Designing an antibody Fv against a bacterial BRCT domain-containing protein

This site mixes charged, polar and greasy side chains across loops and helices. A binder has to cover the hydrophobic ones while replacing the hydrogen bonds that polar groups lose when water is displaced. The target is a bacterial BRCT domain-containing protein, possibly just one domain of it, and the binder is an antibody Fv.

Target sequence: MKDSYLVSDIFDNLSFVFTGSLEKLKRNDAKNIVELNGGRVSSSVSKNTSFLVAGSSAGSKLKKAQELGVKVITEFDFLKMIENE

Starting Fv: VH: DVQLVESGGGLVQPGGSRKLSCAASGFTFDDHAMHWVRQAPEMGLEWVAYISGSGSYTYYGDTVKGRFTISRDNPKNTLFLQMTSLRSEDTAMYYCARLDYTPTTLIIAFAYWGQGTSVTVSS VL: NIMLTQSPSSLAVSAGERVTMSCKSTQSLLYSYNNKNLLAWYQQKPGQSPKLLIYWASTRDSGVPDRFTGSGSGTDFTLTINSVQPEDLAVYYCHQKLRLSTFGGGTKLEIK

Backbone model:
């Protein structure tokens, strides 16, 4: 699993919020991948959030991200950020 | 204005130890990973070490792994490099460096460098 | 680790001439997320710290003269200086950040 994903500092200075259900990654594994690449994961959206990763059944966090102008991406987009080809 | 100032270099004997410091200002220090990069006399650049913004993750170049320890004191906006078991090939100018970055563009390059601090390992 | 090989190691030209230098990596530097090559070029003038010139293989950093052009993709990259100026005397380094950072060995440019 680690051999399939980047281990670097590409998420330096980035914060992520995950919401809803992910199809490929377990939530805790997604968190670990962010942290291994220099990023942070938080439970709530703020103006300092870099990305909201929205899975299925995303709720109030998605609305708050839209209100604050936080970039919303899918799990597919997130996987493209971390895949080691 | 982003400013990085290294200190703590000097002459040290082989096998000795030295701790370098980098004072950071002009940005929110704990939001940023930090790096050490070195340059031996008349040689190229060599990446040495990385530490995440929180300090939870560190990575080292193969030539220094096991001998150098990167750390940070976020309340004091200071980055450190603890060097031990120093060898003549560790003689270099040591720079602290920070990436430039925007969330929408992911500009991943060292835009900010200190002036460097010189370490000479000589008997 | 991804290794970068720069060539030539040094060259000397007259002001006004065009120069080209190469950086080759052992692995593709293409980043899947944004389809950019995570390859940067730095200029280091004598006695100075490195200065970022080019990122994403071909994008000039703010304030960099347009005589500096980066090109290439995947594993093969080129820095070109159209009409070299006396102040371009420096060593030029390529750098990848797709994985943990590595630098090329440098190309020293001298102005005769």
């Amino acid at each position: 699993m680690k051999d399939s994903y980047l281990v670097s500092d590409i998420f330096d200075n980035l914060s992520f919020v995950f919401t809803g259900s992910l199809e490929k990654l377990k939530r805790n594994d997604a968190k670990n991948i962010v942290e291994l690449n220099g990023g942070r994961v938080s439970s709530s959206v703020s103006k300092n959030t870099s990305f909201l990763v929205a899975g299925s059944s995303a709720g109030s966090k998605l609305k708050k991200a839209q209100e604050l102008g936080v970039k919303v991406i899918t799990e597919f987009d997130f996987l493209k950020m971390i895949e080691n080809e | 204005d982003v400013q990085l100032v290294e200190s703590g270099g000097g002459l040290v004997q082989p096998g000795g130890s030295r701790k370098l410091s980098c004072a950071a200002s002009g940005f929110t220090f704990d939001d940023h990973a930090m790096h050490w990069v070195r340059q031996a006399p008349e040689m190229g650049l060599e990446w040495v070490a990385y530490i995440s913004g929180s300090g939870s993750y560190t990575y080292y170049g193969d030539t220094v792994k096991g001998r150098f320890t990167i750390s940070r004191d976020n309340p004091k906006n200071t980055l450190f490099l603890q060097m031990t078991s120093l060898r003549s090939e560790d003689t270099a100018m040591y720079y602290c460096a920070r990436l430039d970055y925007t969330p929408t563009t992911l500009i991943i390059a060292f835009a900010y460098w200190g002036q460097g601090t010189s370490v000479t390992v000589s008997s | 680790n991804i290794m970068l090989t720069q060539s030539p190691s040094s060259l000397a030209v007259s002001a006004g001439e065009r120069v080209t230098m190469s950086c080759k990596s052992t692995q593709s530097l293409l980043y899947s997320y944004n389809n950019k090559n995570l390859l940067a070029w730095y200029q280091q003038k004598p006695g100075q710290s490195p200065k970022l010139l080019i990122y994403w293989a071909s994008t000039r950093d703010s304030g960099v003269p347009d005589r500096f052009t980066g090109s290439g993709s995947g594993t093969d990259f080129t820095l070109t200086i159209n009409s070299v100026q006396p102040e371009d005397l420096a060593v030029y380094y390529c750098h990848q950040k797709l994985r943990l950072s590595t630098f090329g060995g440098g190309t020293k440019l001298e102005i005769k």

Nothing here is measured: the structures are computed, and each binding outcome reflects how a structure prediction model scores that variant's interface. HC and LC mark the binder's heavy and light chains, numbered sequentially along each, and residues without a chain label belong to the target. Each round makes one change to the baseline, meaning the best design so far.

Round 1 is LC Y31R, in CDR-L1. The tyrosine lies against M81 and hydrogen bonds to its backbone. The variant ranks lower than the starting design and is dropped. The model cannot place it confidently, so its contacts are unknown, but a flexible, charged chain is probably a poor cover for methionine.

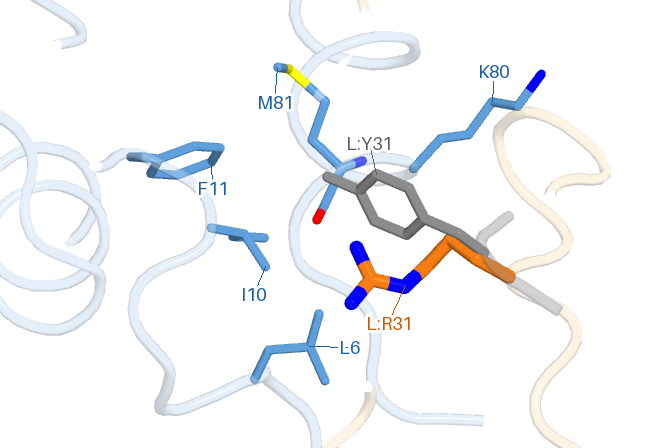
LC Y31R overlaid on the baseline pose near L6, I10 and M81, with the old side chain gray, the new one orange and target residues blue. Throughout, dashed lines are the polar contacts of just the one model drawn; a bond that most other predictions lack is treated as absent in the text.

Round 2 tries LC Y31V, replacing the same ring and its bond to the M81 backbone. This is inferior by the score, again with no reliable pose. Valine is hydrophobic, but it likely lacks the reach and has no hydroxyl to offer.

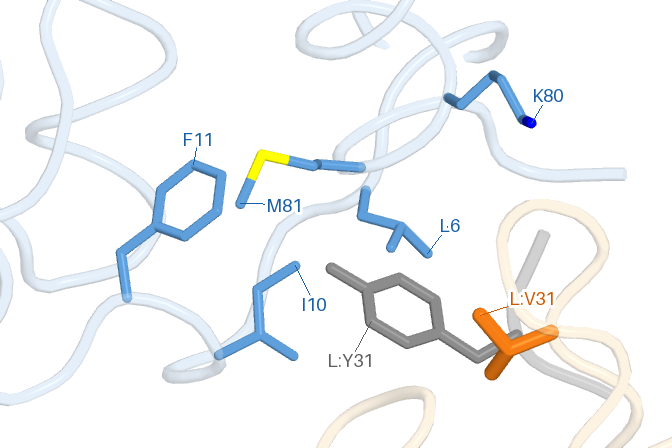
LC Y31V overlaid on the baseline pose, with L6, I10 and M81.

Round 3 moves to CDR-L3 with LC L98P. The leucine only grazes L6 and I10. The variant ranks lower, and its placement is uncertain. Such light contacts hardly explain the loss, though proline may distort the loop.

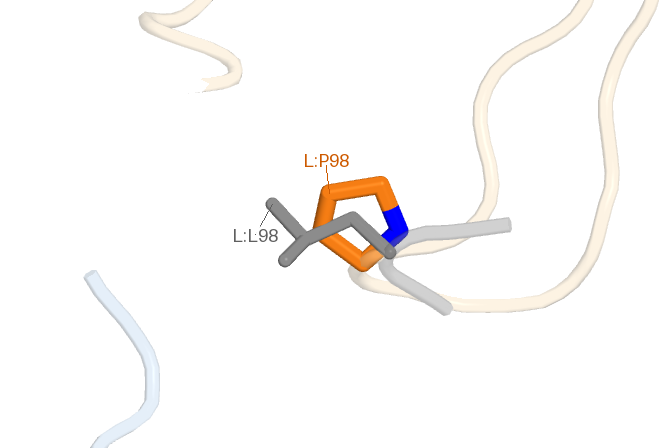
LC L98P, with no target residue near enough to draw.

In round 4, LC K97H changes the CDR-L3 lysine that forms a salt bridge with D9. By the score, histidine is inferior. No dependable pose emerges, but a shorter, mostly neutral side chain would be expected to give up that charge pairing.

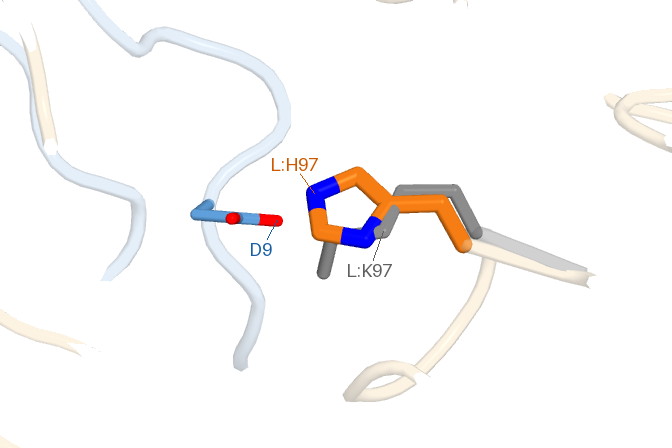
LC K97H overlaid on the baseline pose beside D9.

Round 5 is LC Y33Q. This CDR-L1 tyrosine rests on the helical residues D77, K80 and M81. The change ranks lower and leaves the binding arrangement unresolved. A flexible amide probably cannot supply the broad surface of a ring.

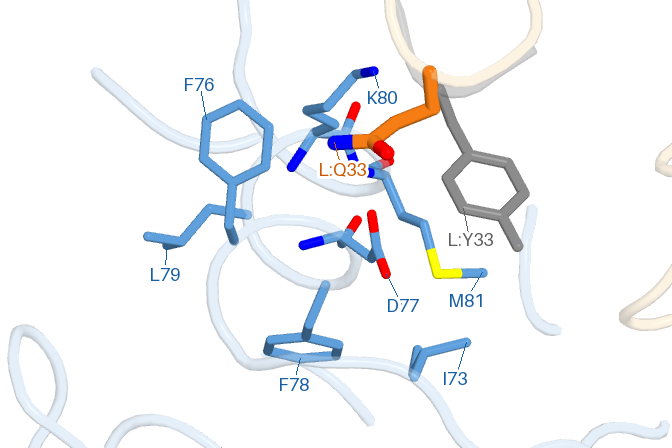
LC Y33Q overlaid on the baseline pose near D77, K80 and M81.

Round 6 puts a branched hydrocarbon in place of the ring on that helix, with LC Y33I. It is inferior by the score, and the model settles on no trustworthy pose. Hydrophobicity alone seems insufficient here.

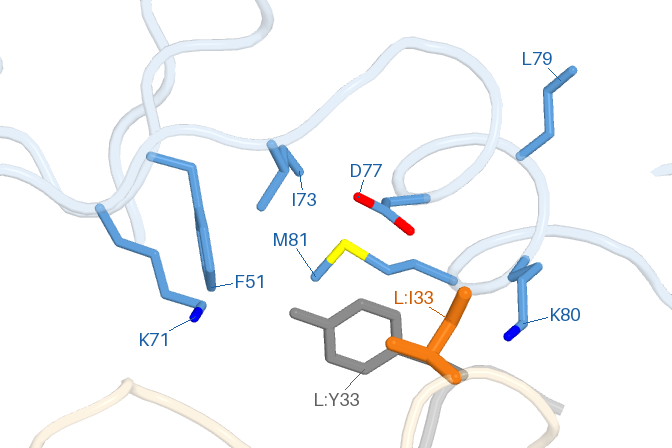
LC Y33I overlaid on the baseline pose near I73, D77, K80 and M81.

Round 7, LC Y31L, returns to the tyrosine that covers M81 and bonds to its backbone. Leucine ranks lower, also without a clear placement. It reaches farther than valine but still has neither ring nor hydroxyl, which may be what matters.

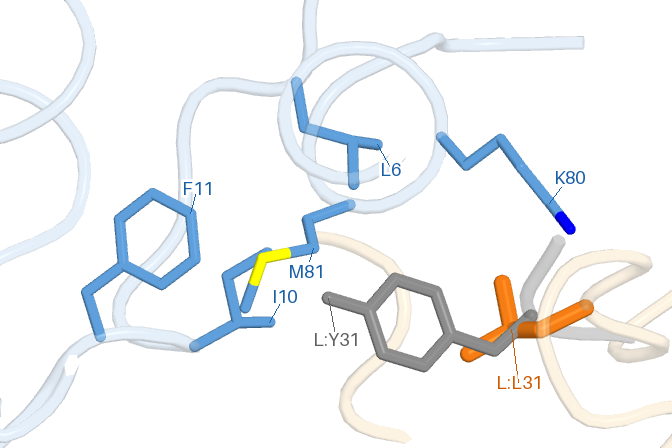
LC Y31L overlaid on the baseline pose, with L6, I10 and M81.

Round 8 tests LC Y33L at the contact with D77, K80 and M81. The baseline is superior by the score, and the variant's pose is unreliable. As with isoleucine, a branched chain may fit this surface less well than flat tyrosine.

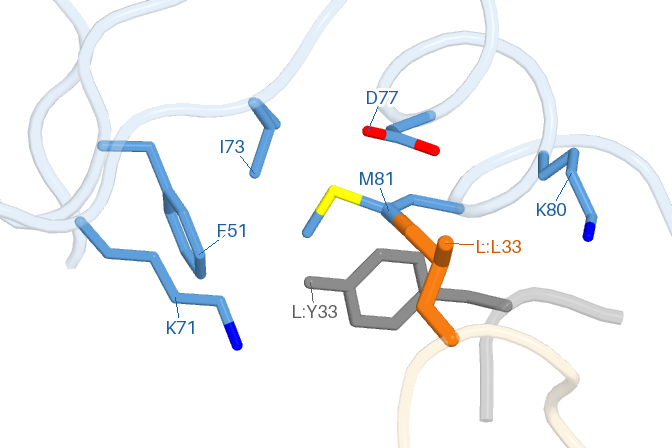
LC Y33L with nearby I73, D77, K80 and M81.

Round 9 is LC R99P, in CDR-L3, where the arginine leans on L6. It ranks lower, so the starting design remains the baseline. There is no firm pose to interpret, but proline could both surrender the L6 contact and constrain the loop.

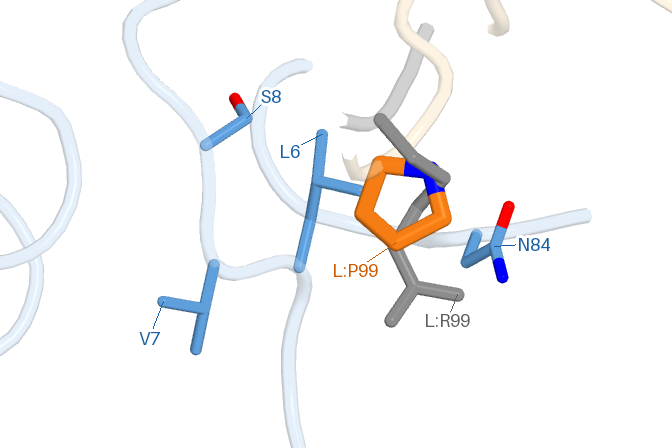
LC R99P near L6, V7, S8 and N84.

Round 10 changes CDR-H3 with HC Y101N. The tyrosine makes only glancing contact with I10, D12 and N13. The variant is far superior by the score and becomes the baseline. The asparagine hydrogen bonds to the backbone of I10 and D12, while its own backbone bonds to N13. Nearby, HC P103 now meets S50 and HC L106 meets L14, although HC A33 stops packing against D12. A compact amide can both donate and accept hydrogen bonds, which suits an exposed stretch of backbone. Removing the bulky ring probably also lets CDR-H3 settle closer.

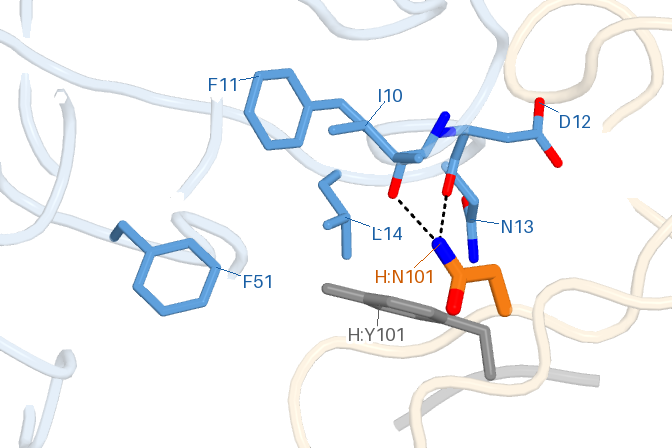
HC Y101N beside I10, D12, N13 and L14.

Round 11 adds HC Y59F, in CDR-H2. In the current baseline, this tyrosine sits against V7 and hydrogen bonds to the L36 backbone. The change ranks lower and is discarded. Phenylalanine touches both V7 and L36 but cannot make the bond, so the missing hydroxyl is the likely cost.

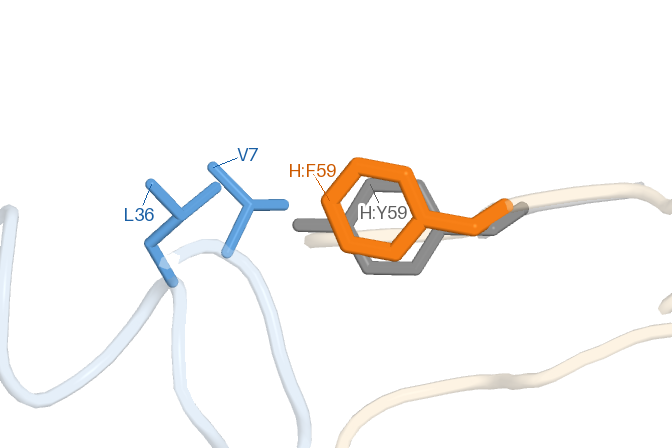
HC Y59F with V7 and L36.

Round 12 is LC Y33F, at a tyrosine now resting on K80 and M81. The result is inferior by the score. Phenylalanine keeps those contacts, and HC Y50 even gains a hydrogen bond to the G38 backbone. The contacts do not explain the drop, but the ring alone evidently does not match tyrosine.

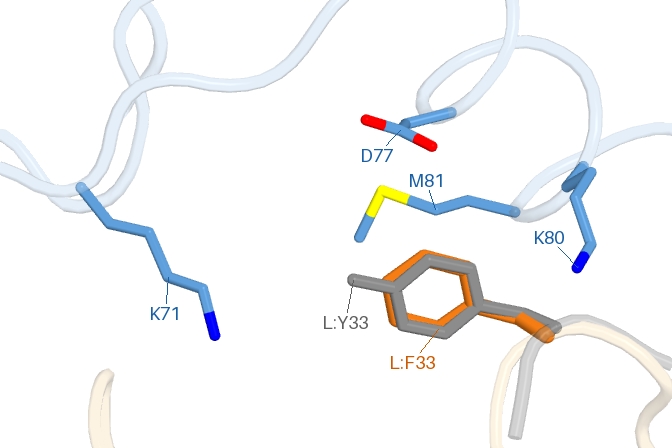
LC Y33F near K71, D77, K80 and M81.

Round 13 makes LC S32D, in CDR-L1, where the serine's backbone hydrogen bonds to N84. Aspartate ranks lower. It retains the bond and adds packing against N84, while HC H32 gains a hydrogen bond to D12. These contacts give no reason for the loss, though extra negative charge near the target's acidic end may be unfavorable.

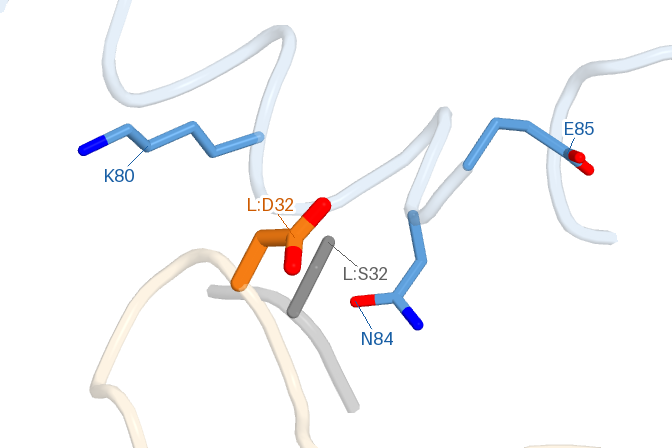
LC S32D near K80, N84 and E85.

Round 14 tries LC L98R. The leucine now just brushes L6, S8 and N84. By the score, the variant is inferior. Arginine only skims L6, E83 and E85 and forms no salt bridge. LC S32 gains a hydrogen bond to E83 and LC L100 reaches V7, but HC Y59 loses its bond to L36, HC L99 leaves D12 and LC Y31 leaves I10. Together with the proline result, this suggests that the leucine helps position its surroundings.

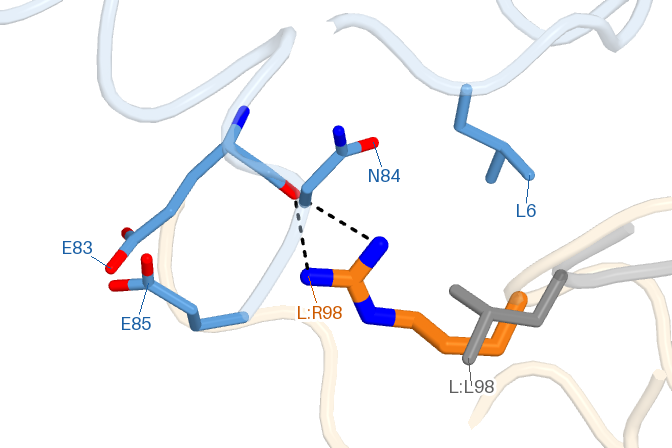
LC L98R near L6, E83, N84 and E85.

Round 15 is LC Y31K. In this baseline the tyrosine covers I10 as well as M81, and still bonds to the M81 backbone. Lysine ranks far lower, and the model finds no convincing pose. Charged and aliphatic replacements have all lost here, which points to a need for tyrosine's combination of ring and hydroxyl.

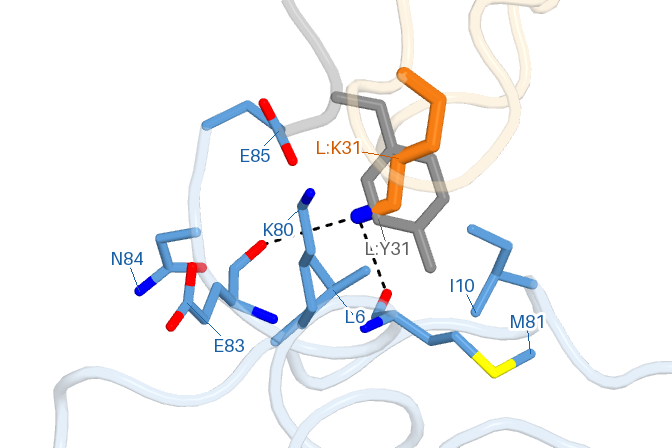
LC Y31K overlaid on the baseline pose near L6, I10, K80 and M81.

Round 16 is LC R99Y, at an arginine that now has only faint contact with L6 and S8. The variant is superior by the score and is kept. Tyrosine lies against L6 and hydrogen bonds to N84, while its backbone bonds to S8. Elsewhere, HC Y57 gains a hydrogen bond to E35, and LC Y33 forms a backbone-to-backbone bond with K80. The likely benefit is a side chain that serves both a greasy neighbor and a polar one, which proline cannot do.

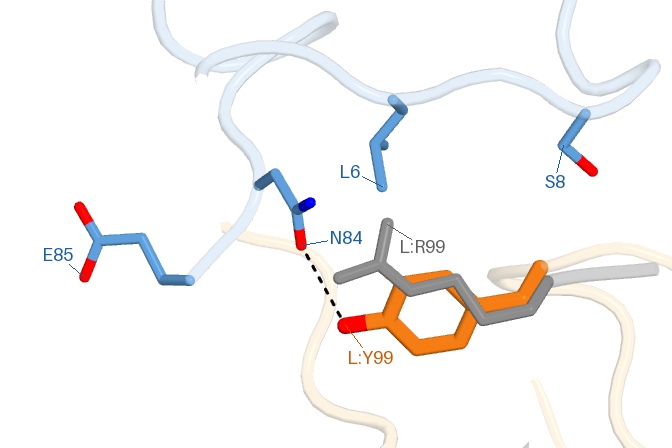
LC R99Y with L6, S8, N84 and E85.

The best design overall carries HC Y101N/LC R99Y. It ranks far higher than the start, and its predicted interface is confident, though whether it really binds is unknown.

Final Fv: VH: DVQLVESGGGLVQPGGSRKLSCAASGFTFDDHAMHWVRQAPEMGLEWVAYISGSGSYTYYGDTVKGRFTISRDNPKNTLFLQMTSLRSEDTAMYYCARLDNTPTTLIIAFAYWGQGTSVTVSS VL: NIMLTQSPSSLAVSAGERVTMSCKSTQSLLYSYNNKNLLAWYQQKPGQSPKLLIYWASTRDSGVPDRFTGSGSGTDFTLTINSVQPEDLAVYYCHQKLYLSTFGGGTKLEIK

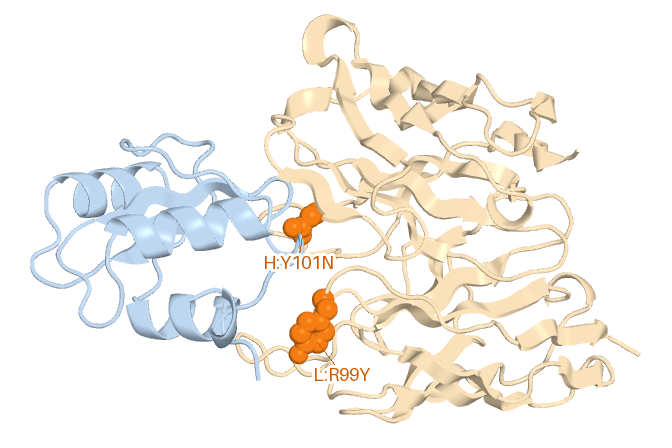
The final complex, with the target pale blue, the binder pale orange and the changed side chains as orange spheres.

For this target, the predictions favor close hydrogen bonding along the loop from S8 to N13. That means a small amide at HC N101 for the backbone of I10 and D12, and a positive charge at LC K97 for D9. HC H35 also bonds to D9, and HC D31 pairs with R40, though neither was varied.

Around that polar center, the predictions favor tyrosines where hydrophobic and polar groups sit together: LC Y31 on I10 and M81, LC Y33 on K80 and M81, LC Y99 between L6 and N84, and HC Y59 by V7 and L36. They also favor keeping LC S32 and LC L98. The changes to avoid are replacing those tyrosines, even with phenylalanine where it was tried, putting proline at LC 98 or 99, and adding charge at LC 31, 32 or 98.